Designing a minibinder for lactoylglutathione lyase

Our target is lactoylglutathione lyase from Alphaproteobacteria, an enzyme of the pathway that detoxifies methylglyoxal. The site we are looking at consists of a few strands, the loops beside them and the edge of a helix.

Here is the target: MTPSLHHIAVWVSDLDAAADFWERHFNAIVGPRYDSKRQPGFASRFAYFGQSFRIELMARPGLEPGPDHHLGWTHVALSMGATGAVDAAAERFAALGLLLEGPRRTGDGHYEAVVSGPDGVRIELTV

And here is the starting binder, 73 residues long: MKTPEEREKEIEEELKTYKHALRKIIRHYRSGLINLSAAFDILKAEAGHAQNPDNAEEIYKRLKKALLEEIAQ

Predicted complex (target, then binder):
């Protein structure tokens, strides 16, 4: 039995700004804020990408930005469906000052760009 | 212990928080980005994330009803 991706979770500094980012730039459906009773100050919202996967956006007081270049998860990669869609998205993010790399064809033949999301999370846009 | 009137008011207030999500779900459905099954799955997931979990089943029921009424127009 091979599992499928249900969701990924990410700490963000501003829950509503992060939800707006995913909704505006990637057409996610976002749910309302949930405030935990068991963990005072913990709140979350979900961003939904059809039936494919979800992102759990999480916030709490006292979190600090992570370092650049750490062991562990580096990015999420999103299929945009076509090179033209990657180019269009890369252009929009460049205008916002959020394009980090590309668009380019990589040495292994993939086409990709990398953009910056909430709190500096790296988002790879590919075909 | 909450009276039926108090529980109804609590559910109505929580339902208001889903207004934006429901509007977006309807738009995605009408544009063909999701099917009805996907729309129901999202609503069920959001109801299960309800602020008061005792209300989750009723919240889902009402969100599903609202979706069906809107797409029937």
């Amino acid at each position: 039995m091979t599992p499928s991706l249900h969701h990924i979770a990410v700490w963000v500094s501003d829950l509503d700004a992060a939800a707006d980012f995913w909704e505006r730039h990637f057409n996610a459906i976002v749910g309302p804020r949930y405030d935990s009773k068991r963990q005072p100050g913990f709140a979350s919202r979900f961003a939904y990408f059809g039936q494919s996967f979800r992102i759990e956006l999480m916030a709490r007081p006292g979190l600090e930005p992570g370092p650049d270049h750490h062991l562990g998860w580096t990015h999420v990669a999103l299929s945009m469906g076509a090179t033209g869609a990657v180019d269009a998205a890369a252009e929009r993010f460049a205008a916002l000052g959020l394009l980090l790399e590309g668009p380019r064809r990589t040495g292994d033949g993939h086409y990709e760009a990398v953009v910056s999301g909430p709190d500096g999370v790296r988002i790879e846009l590919t075909v | 212990m909450k009276t039926p009137e108090e529980r109804e008011k609590e559910i109505e207030e929580e339902l208001k928080t889903y207004k934006h999500a429901l509007r977006k779900i309807i738009r995605h459905y009408r544009s063909g980005l999701i099917n009805l099954s996907a729309a129901f799955d999202i609503l069920k997931a959001e109801a299960g994330h309800a602020q008061n979990p005792d209300n989750a089943e009723e919240i889902y029921k009402r969100l599903k009803k609202a979706l069906l009424e809107e797409i029937a127009q």

On the target, Ile29, Pro32, Tyr34, Phe46 and Tyr48 offer nonpolar surface, while Glu23, Asn27, Asp35, Ser44 and Gln51 offer hydrogen bonds. The binder meets them with two helices and a loop. Both chains have a Gln51, so we will keep the two apart. All the structures and binding effects here are computed estimates, which only experiments could confirm.

Each candidate carries one replacement in the binder and is compared with the template, meaning the best design so far. The template changes only when a candidate improves on it.

1. We begin with E46Y, in the second helix, where the binder's Glu46 lies against target Gly31 and Tyr48 and hydrogen-bonds to the latter. Predicted binding is much weaker. The new tyrosine bonds to the backbone of target Val30 and rests on Gly31 and Pro32. The whole binder shifts, and its Thr17 and Tyr18 leave target Pro32, suggesting that the ring does not fit the original arrangement.

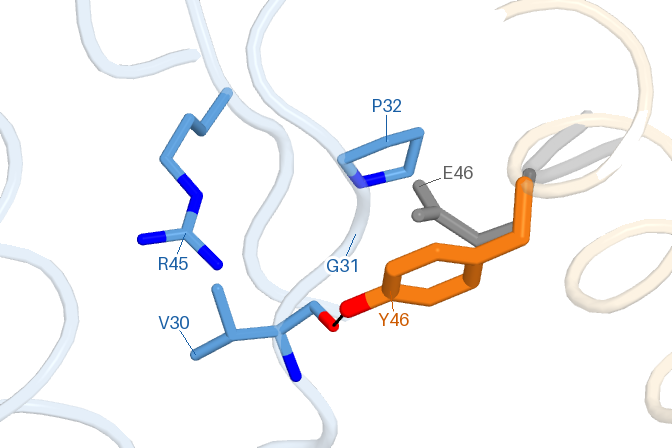
E46Y near target Val30, Gly31 and Pro32, with the old binder laid onto the new pose, the old side chain gray, the new one orange and target residues blue. The close-ups each come from a single predicted structure, whose polar contacts are dashed; some don't hold up in repeat predictions, and the text doesn't count them.

2. A38Q replaces a small second-helix alanine that sits against the target's Gln51. The calculation strongly disfavors this candidate. It yields no reliable placement of the binder, so we have no new contacts to read, but a plausible explanation is that glutamine needs more room than this spot provides.

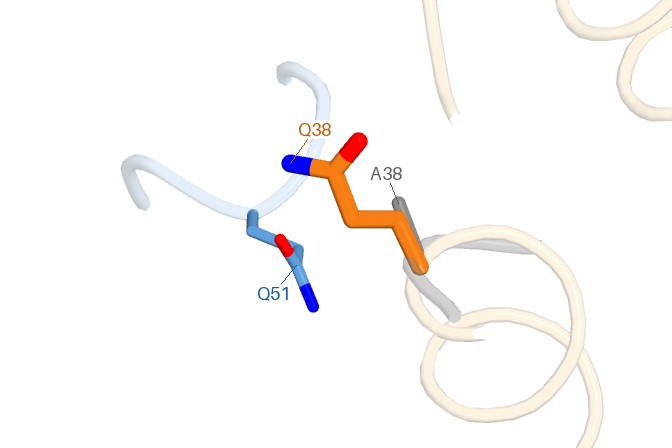
A38Q beside target Gln51, with the candidate laid onto the template's pose.

3. With I34P we move to a binder loop, where Ile34 only grazes target Ile29 and Gly50. Predicted affinity falls sharply, and the binder's position becomes uncertain. With so little direct contact at stake, we might suspect the backbone: proline restricts it and may distort the turn between the helices.

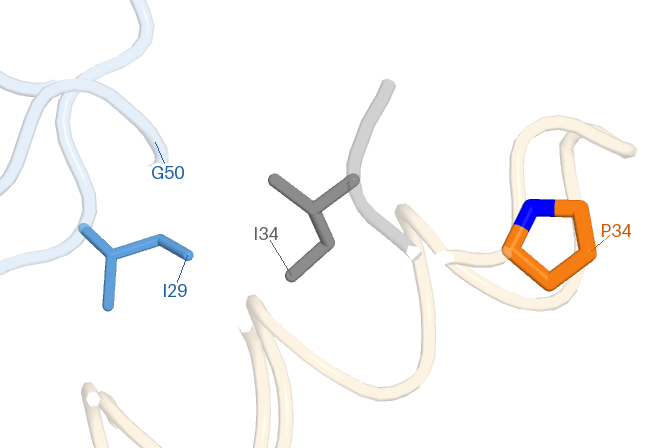
I34P near target Ile29 and Gly50, superimposed on the template's pose.

4. E46A trims away the glutamate that touches target Gly31 and hydrogen-bonds to Tyr48. The calculation favors it, and this candidate becomes the template. Alanine still rests on Tyr48 and bonds to it through the backbone. Binder Ile42 gains contact with target Gly50, though binder His28 loses its hydrogen bond to target Asn27. Given what tyrosine does here, a small side chain probably lets the helix settle more comfortably, with no charge to bury.

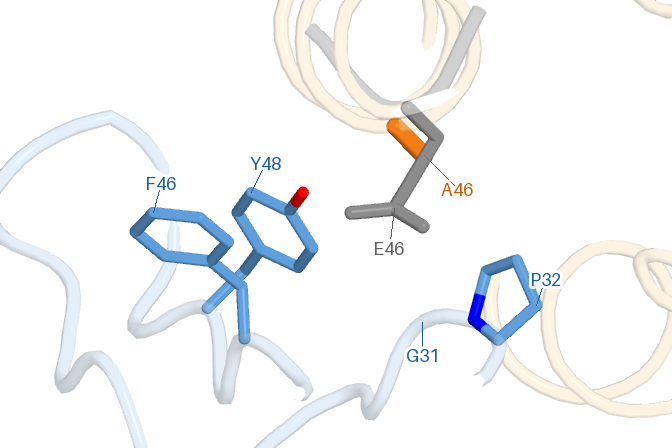
E46A with target Gly31, Pro32, Phe46 and Tyr48.

5. Now consider H28N, in the first helix, where the histidine lies across target Asn27 and Ile29. Predicted binding is far weaker, and no dependable complex emerges. Asparagine can also make hydrogen bonds, so what it lacks may be the reach and flat surface of the ring.

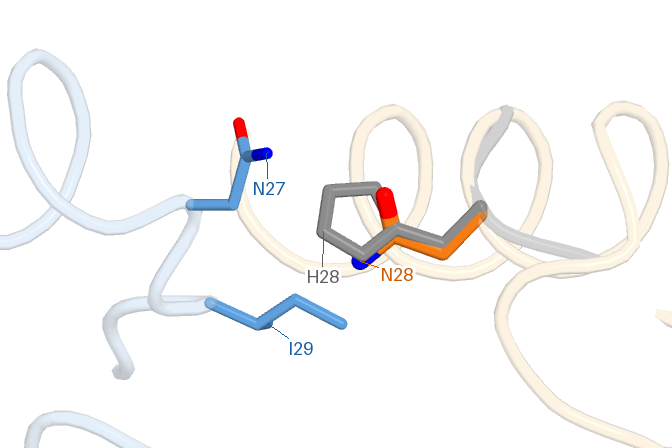
H28N near target Asn27 and Ile29, laid onto the template's pose.

6. H49M changes a second-helix histidine that nestles among target Tyr34, Ser44 and Phe46 and hydrogen-bonds to the serine. Predicted affinity falls steeply. Methionine keeps contact with both aromatic residues but loses Ser44 entirely. We can infer that nonpolar packing alone is not enough here, and that the polar partner matters.

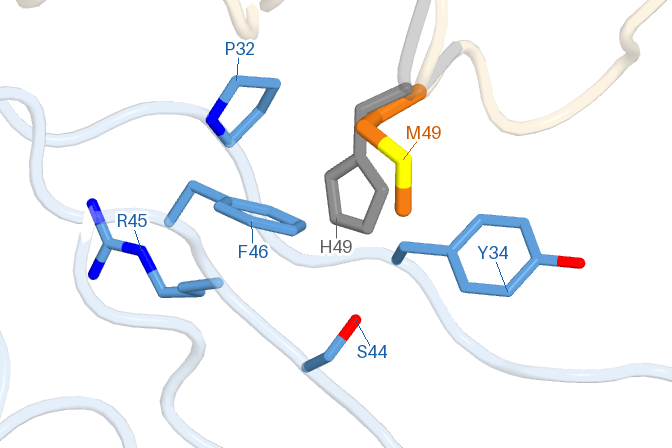
H49M among target Tyr34, Ser44 and Phe46.

7. In H20N, the residue replaced is a first-helix histidine that touches and hydrogen-bonds to target Glu23. Predicted binding is weaker. Asparagine makes no lasting contact with the target, probably because it is too short. The binder's Lys24 picks up a salt bridge to Glu23 and contact with target Ile29, apparently without making up the loss.

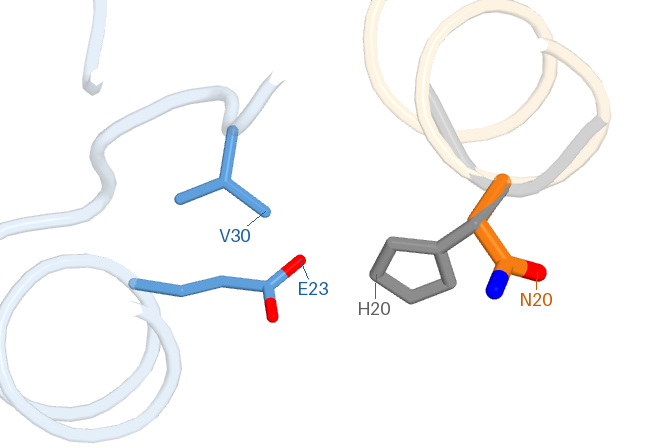
H20N with target Glu23 and Val30.

8. Q51Y concerns the binder's own Gln51, a loop residue that leans on target Asp35 and hydrogen-bonds to its backbone. The candidate is heavily disfavored by the calculation, which cannot place it with confidence. A bulky, rigid tyrosine is presumably unable to reproduce the bond made by the slender glutamine.

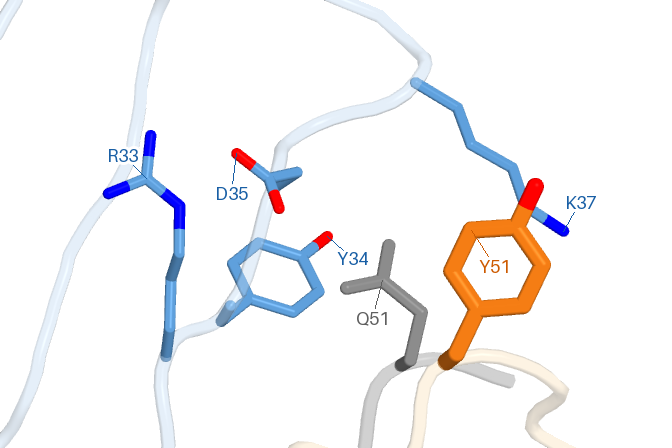
Q51Y near target Arg33, Tyr34, Asp35 and Lys37.

9. A38R puts a long, positively charged side chain in place of the alanine facing target Gln51. Predicted binding is much weaker, with no trustworthy binding geometry. Glutamine and arginine differ in charge yet fare alike at this position, which points to size as their shared problem.

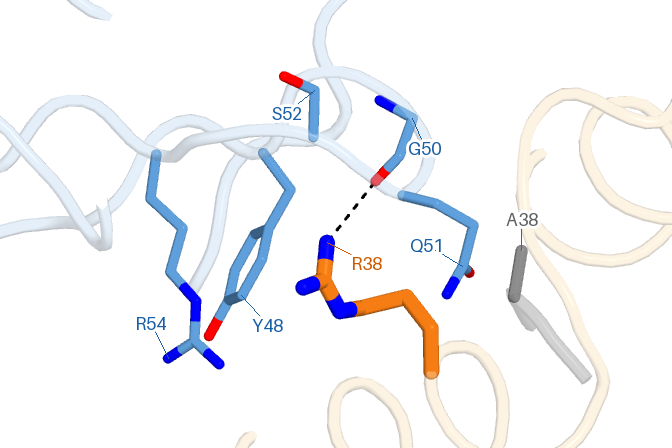
A38R with target Tyr48, Gly50, Gln51 and Arg54.

10. I25R exchanges the first-helix isoleucine that presses against target Ile29. Predicted affinity falls a long way, and the model leaves the docking unresolved. The likely reason is that two isoleucines make a natural hydrophobic pair, whereas arginine brings extra length and a charge that is costly to take out of water.

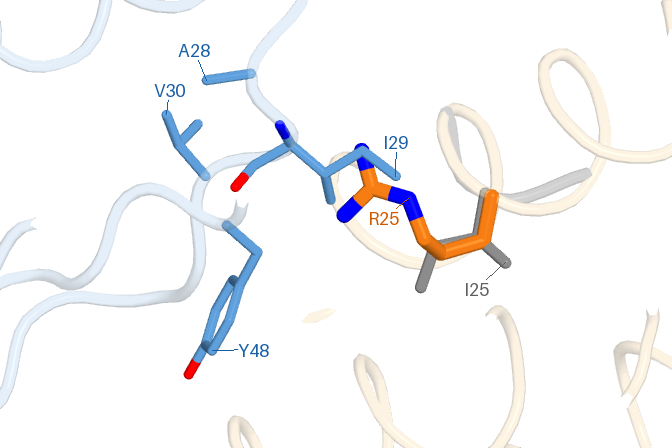
I25R near target Ala28, Ile29, Val30 and Tyr48, overlaid on the template's pose.

11. Q51L swaps the binder glutamine that bonds to the backbone of target Asp35 for a nonpolar residue of similar size. The calculation strongly disfavors it and finds no convincing arrangement. Leucine's side chain cannot hydrogen-bond, so this result, alongside tyrosine's, suggests that the amide itself is what counts.

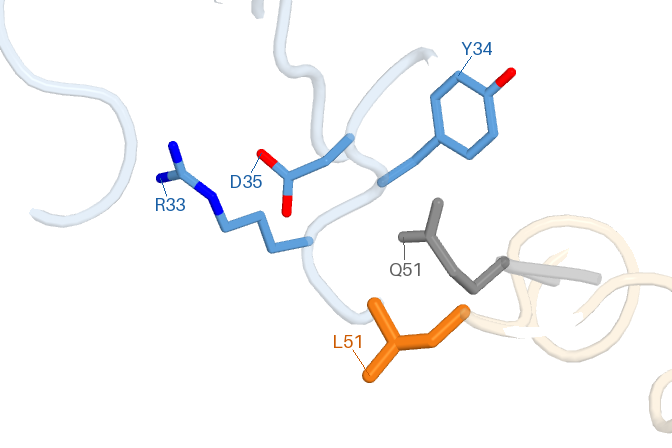
Q51L beside target Arg33, Tyr34 and Asp35.

12. Next door, A50I enlarges a loop alanine that just brushes target Tyr34. Predicted binding is weaker. Isoleucine makes no more of that contact than alanine does, although the binder's Gln51 now rests on Tyr34. The contacts do not explain the decline.

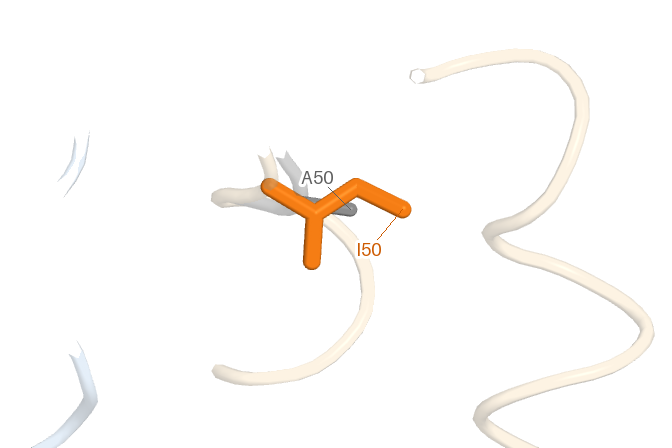
A50I, with no target residue near enough to be drawn.

13. I42F takes us to the middle of the second helix, where Ile42 fits against target Ile29, Tyr48 and Gly50. Predicted affinity falls sharply, and the binder has no well-defined position. Both side chains are hydrophobic, so shape is the probable issue, with a broad ring crowding a space that suits isoleucine.

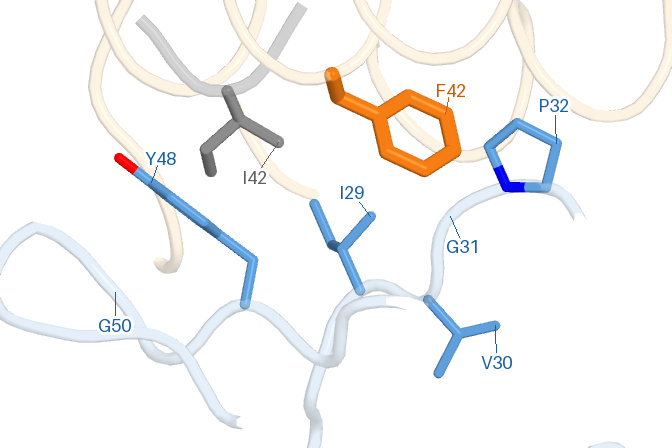
I42F among target Ile29, Tyr48, Gly50 and their neighbors.

14. K24G removes a first-helix lysine side chain that, in this template, only skims target Glu23 and Ile29. Predicted affinity rises, so the template now carries both E46A and K24G. Glycine itself hardly meets Ile29, but binder His28 regains its hydrogen bond to target Asn27. Meanwhile, target Gln51 loses a bond from binder Ser37 and packing from binder Asp41. Glycine usually destabilizes helices, yet here losing the side chain may let the helix seat better.

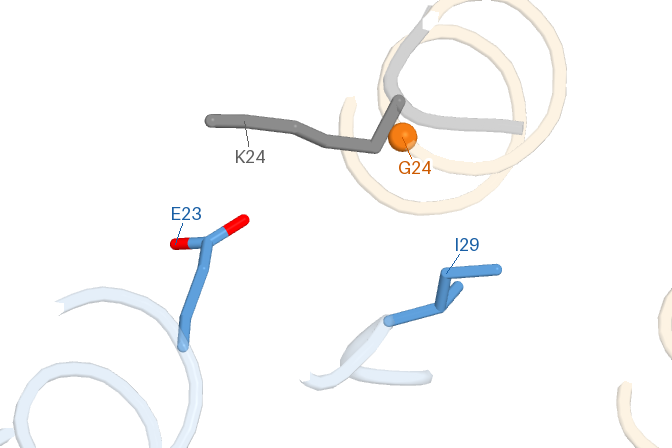
K24G with target Glu23 and Ile29.

15. I25V takes one carbon off the binder isoleucine that contacts target Ile29. Predicted binding is essentially unchanged, and the template keeps isoleucine. Valine maintains the same contact. Set beside the arginine result, this suggests that the position needs a compact hydrophobic group but allows some latitude in size.

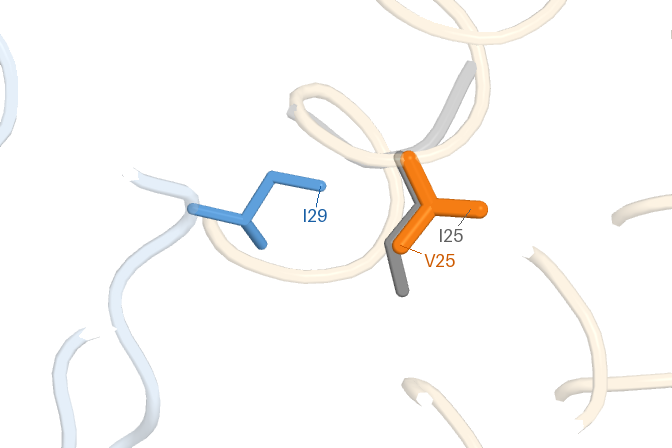
I25V beside target Ile29.

16. A50V places valine at the binder's Ala50, which has only glancing contact with target Tyr34. The candidate is disfavored by the calculation. That contact stays marginal, so again the interface offers no clear reason. Valine and isoleucine both branch close to the backbone, which may not suit this loop.

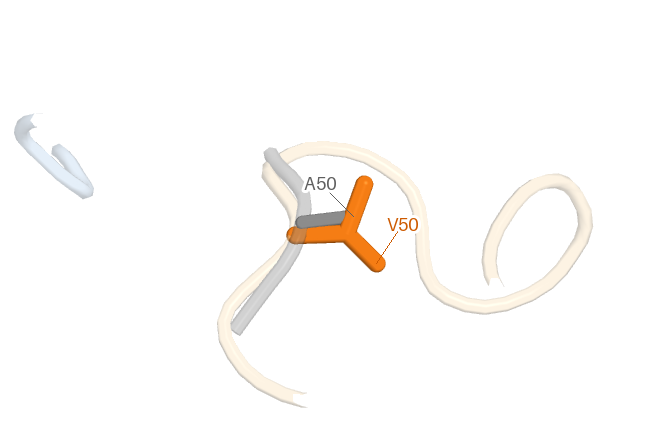
A50V, with no target residue within drawing distance.

17. H49F substitutes another ring for the histidine that touches target Tyr34 and Phe46 and bonds to Ser44. Predicted affinity falls. Of those three partners, phenylalanine keeps only Phe46, while the binder's Gln51 gains contact with Tyr34. As with methionine, the missing serine bond is a likely cause, and an aromatic ring alone seems insufficient.

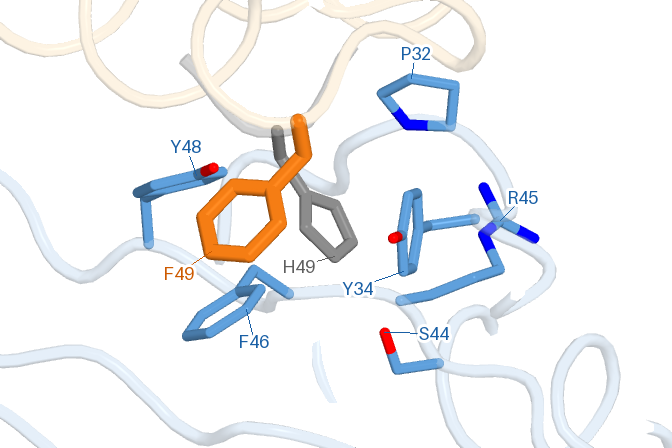
H49F among target Tyr34, Ser44, Phe46 and Tyr48.

18. L33M alters a binder loop leucine that lies at the fringe of target Asn27. Predicted binding stays about the same, and the replacement is not carried forward. Methionine does make fuller contact with Asn27, but laying a nonpolar chain against a polar residue probably adds little.

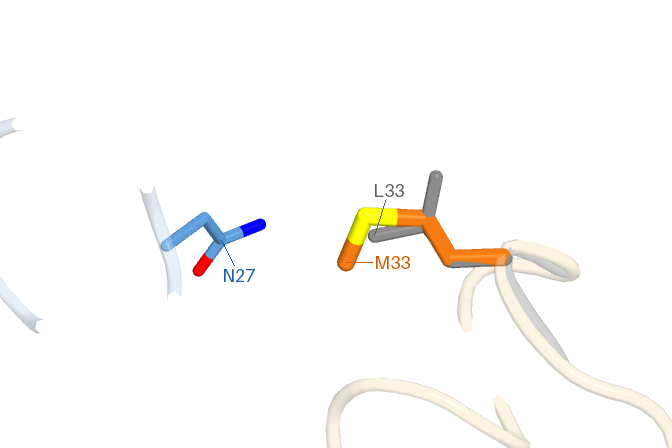
L33M beside target Asn27.

The best design overall is therefore candidate 14, which combines E46A and K24G, and its predicted binding is much stronger than that of the starting binder. Its interface is modelled with confidence.

Here is its sequence: MKTPEEREKEIEEELKTYKHALRGIIRHYRSGLINLSAAFDILKAAAGHAQNPDNAEEIYKRLKKALLEEIAQ

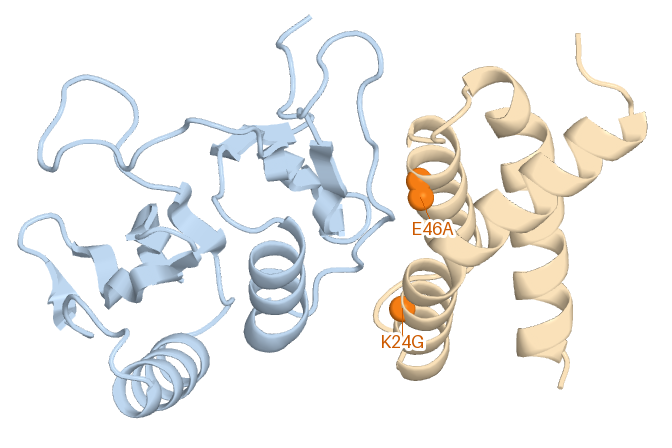
The whole final complex, with the target pale blue, the binder pale orange and the replacements K24G and E46A marked by orange spheres.

So what does this target want from a binder? The predictions favor a compact hydrophobic center, with binder Ile25 or a valine on target Ile29, and binder Ile42 spanning target Ile29, Tyr48 and Gly50. Around it they favor small residues: alanine at binder position 38 against target Gln51, alanine at 46 against target Tyr48, and glycine at 24. Binder Tyr18, Asp41 and Ala45 also contact the target, though no candidate tests them.

Farther out, the predictions favor polar side chains with the reach to hydrogen-bond. The binder's His20 pairs with target Glu23, its His28 with target Asn27, its His49 with target Ser44 between two aromatic rings, and its Gln51 with the backbone of target Asp35.

On the binder, they argue against bulk at 38 and 46, phenylalanine at 42, arginine at 25, proline at 34 and branched side chains at 50. They also disfavor shortening His20 or His28 to asparagine, and trading His49 or Gln51 for more hydrophobic residues. For this binder, the predicted gains come from trimming side chains while keeping the hydrophobic center and those four polar contacts in place.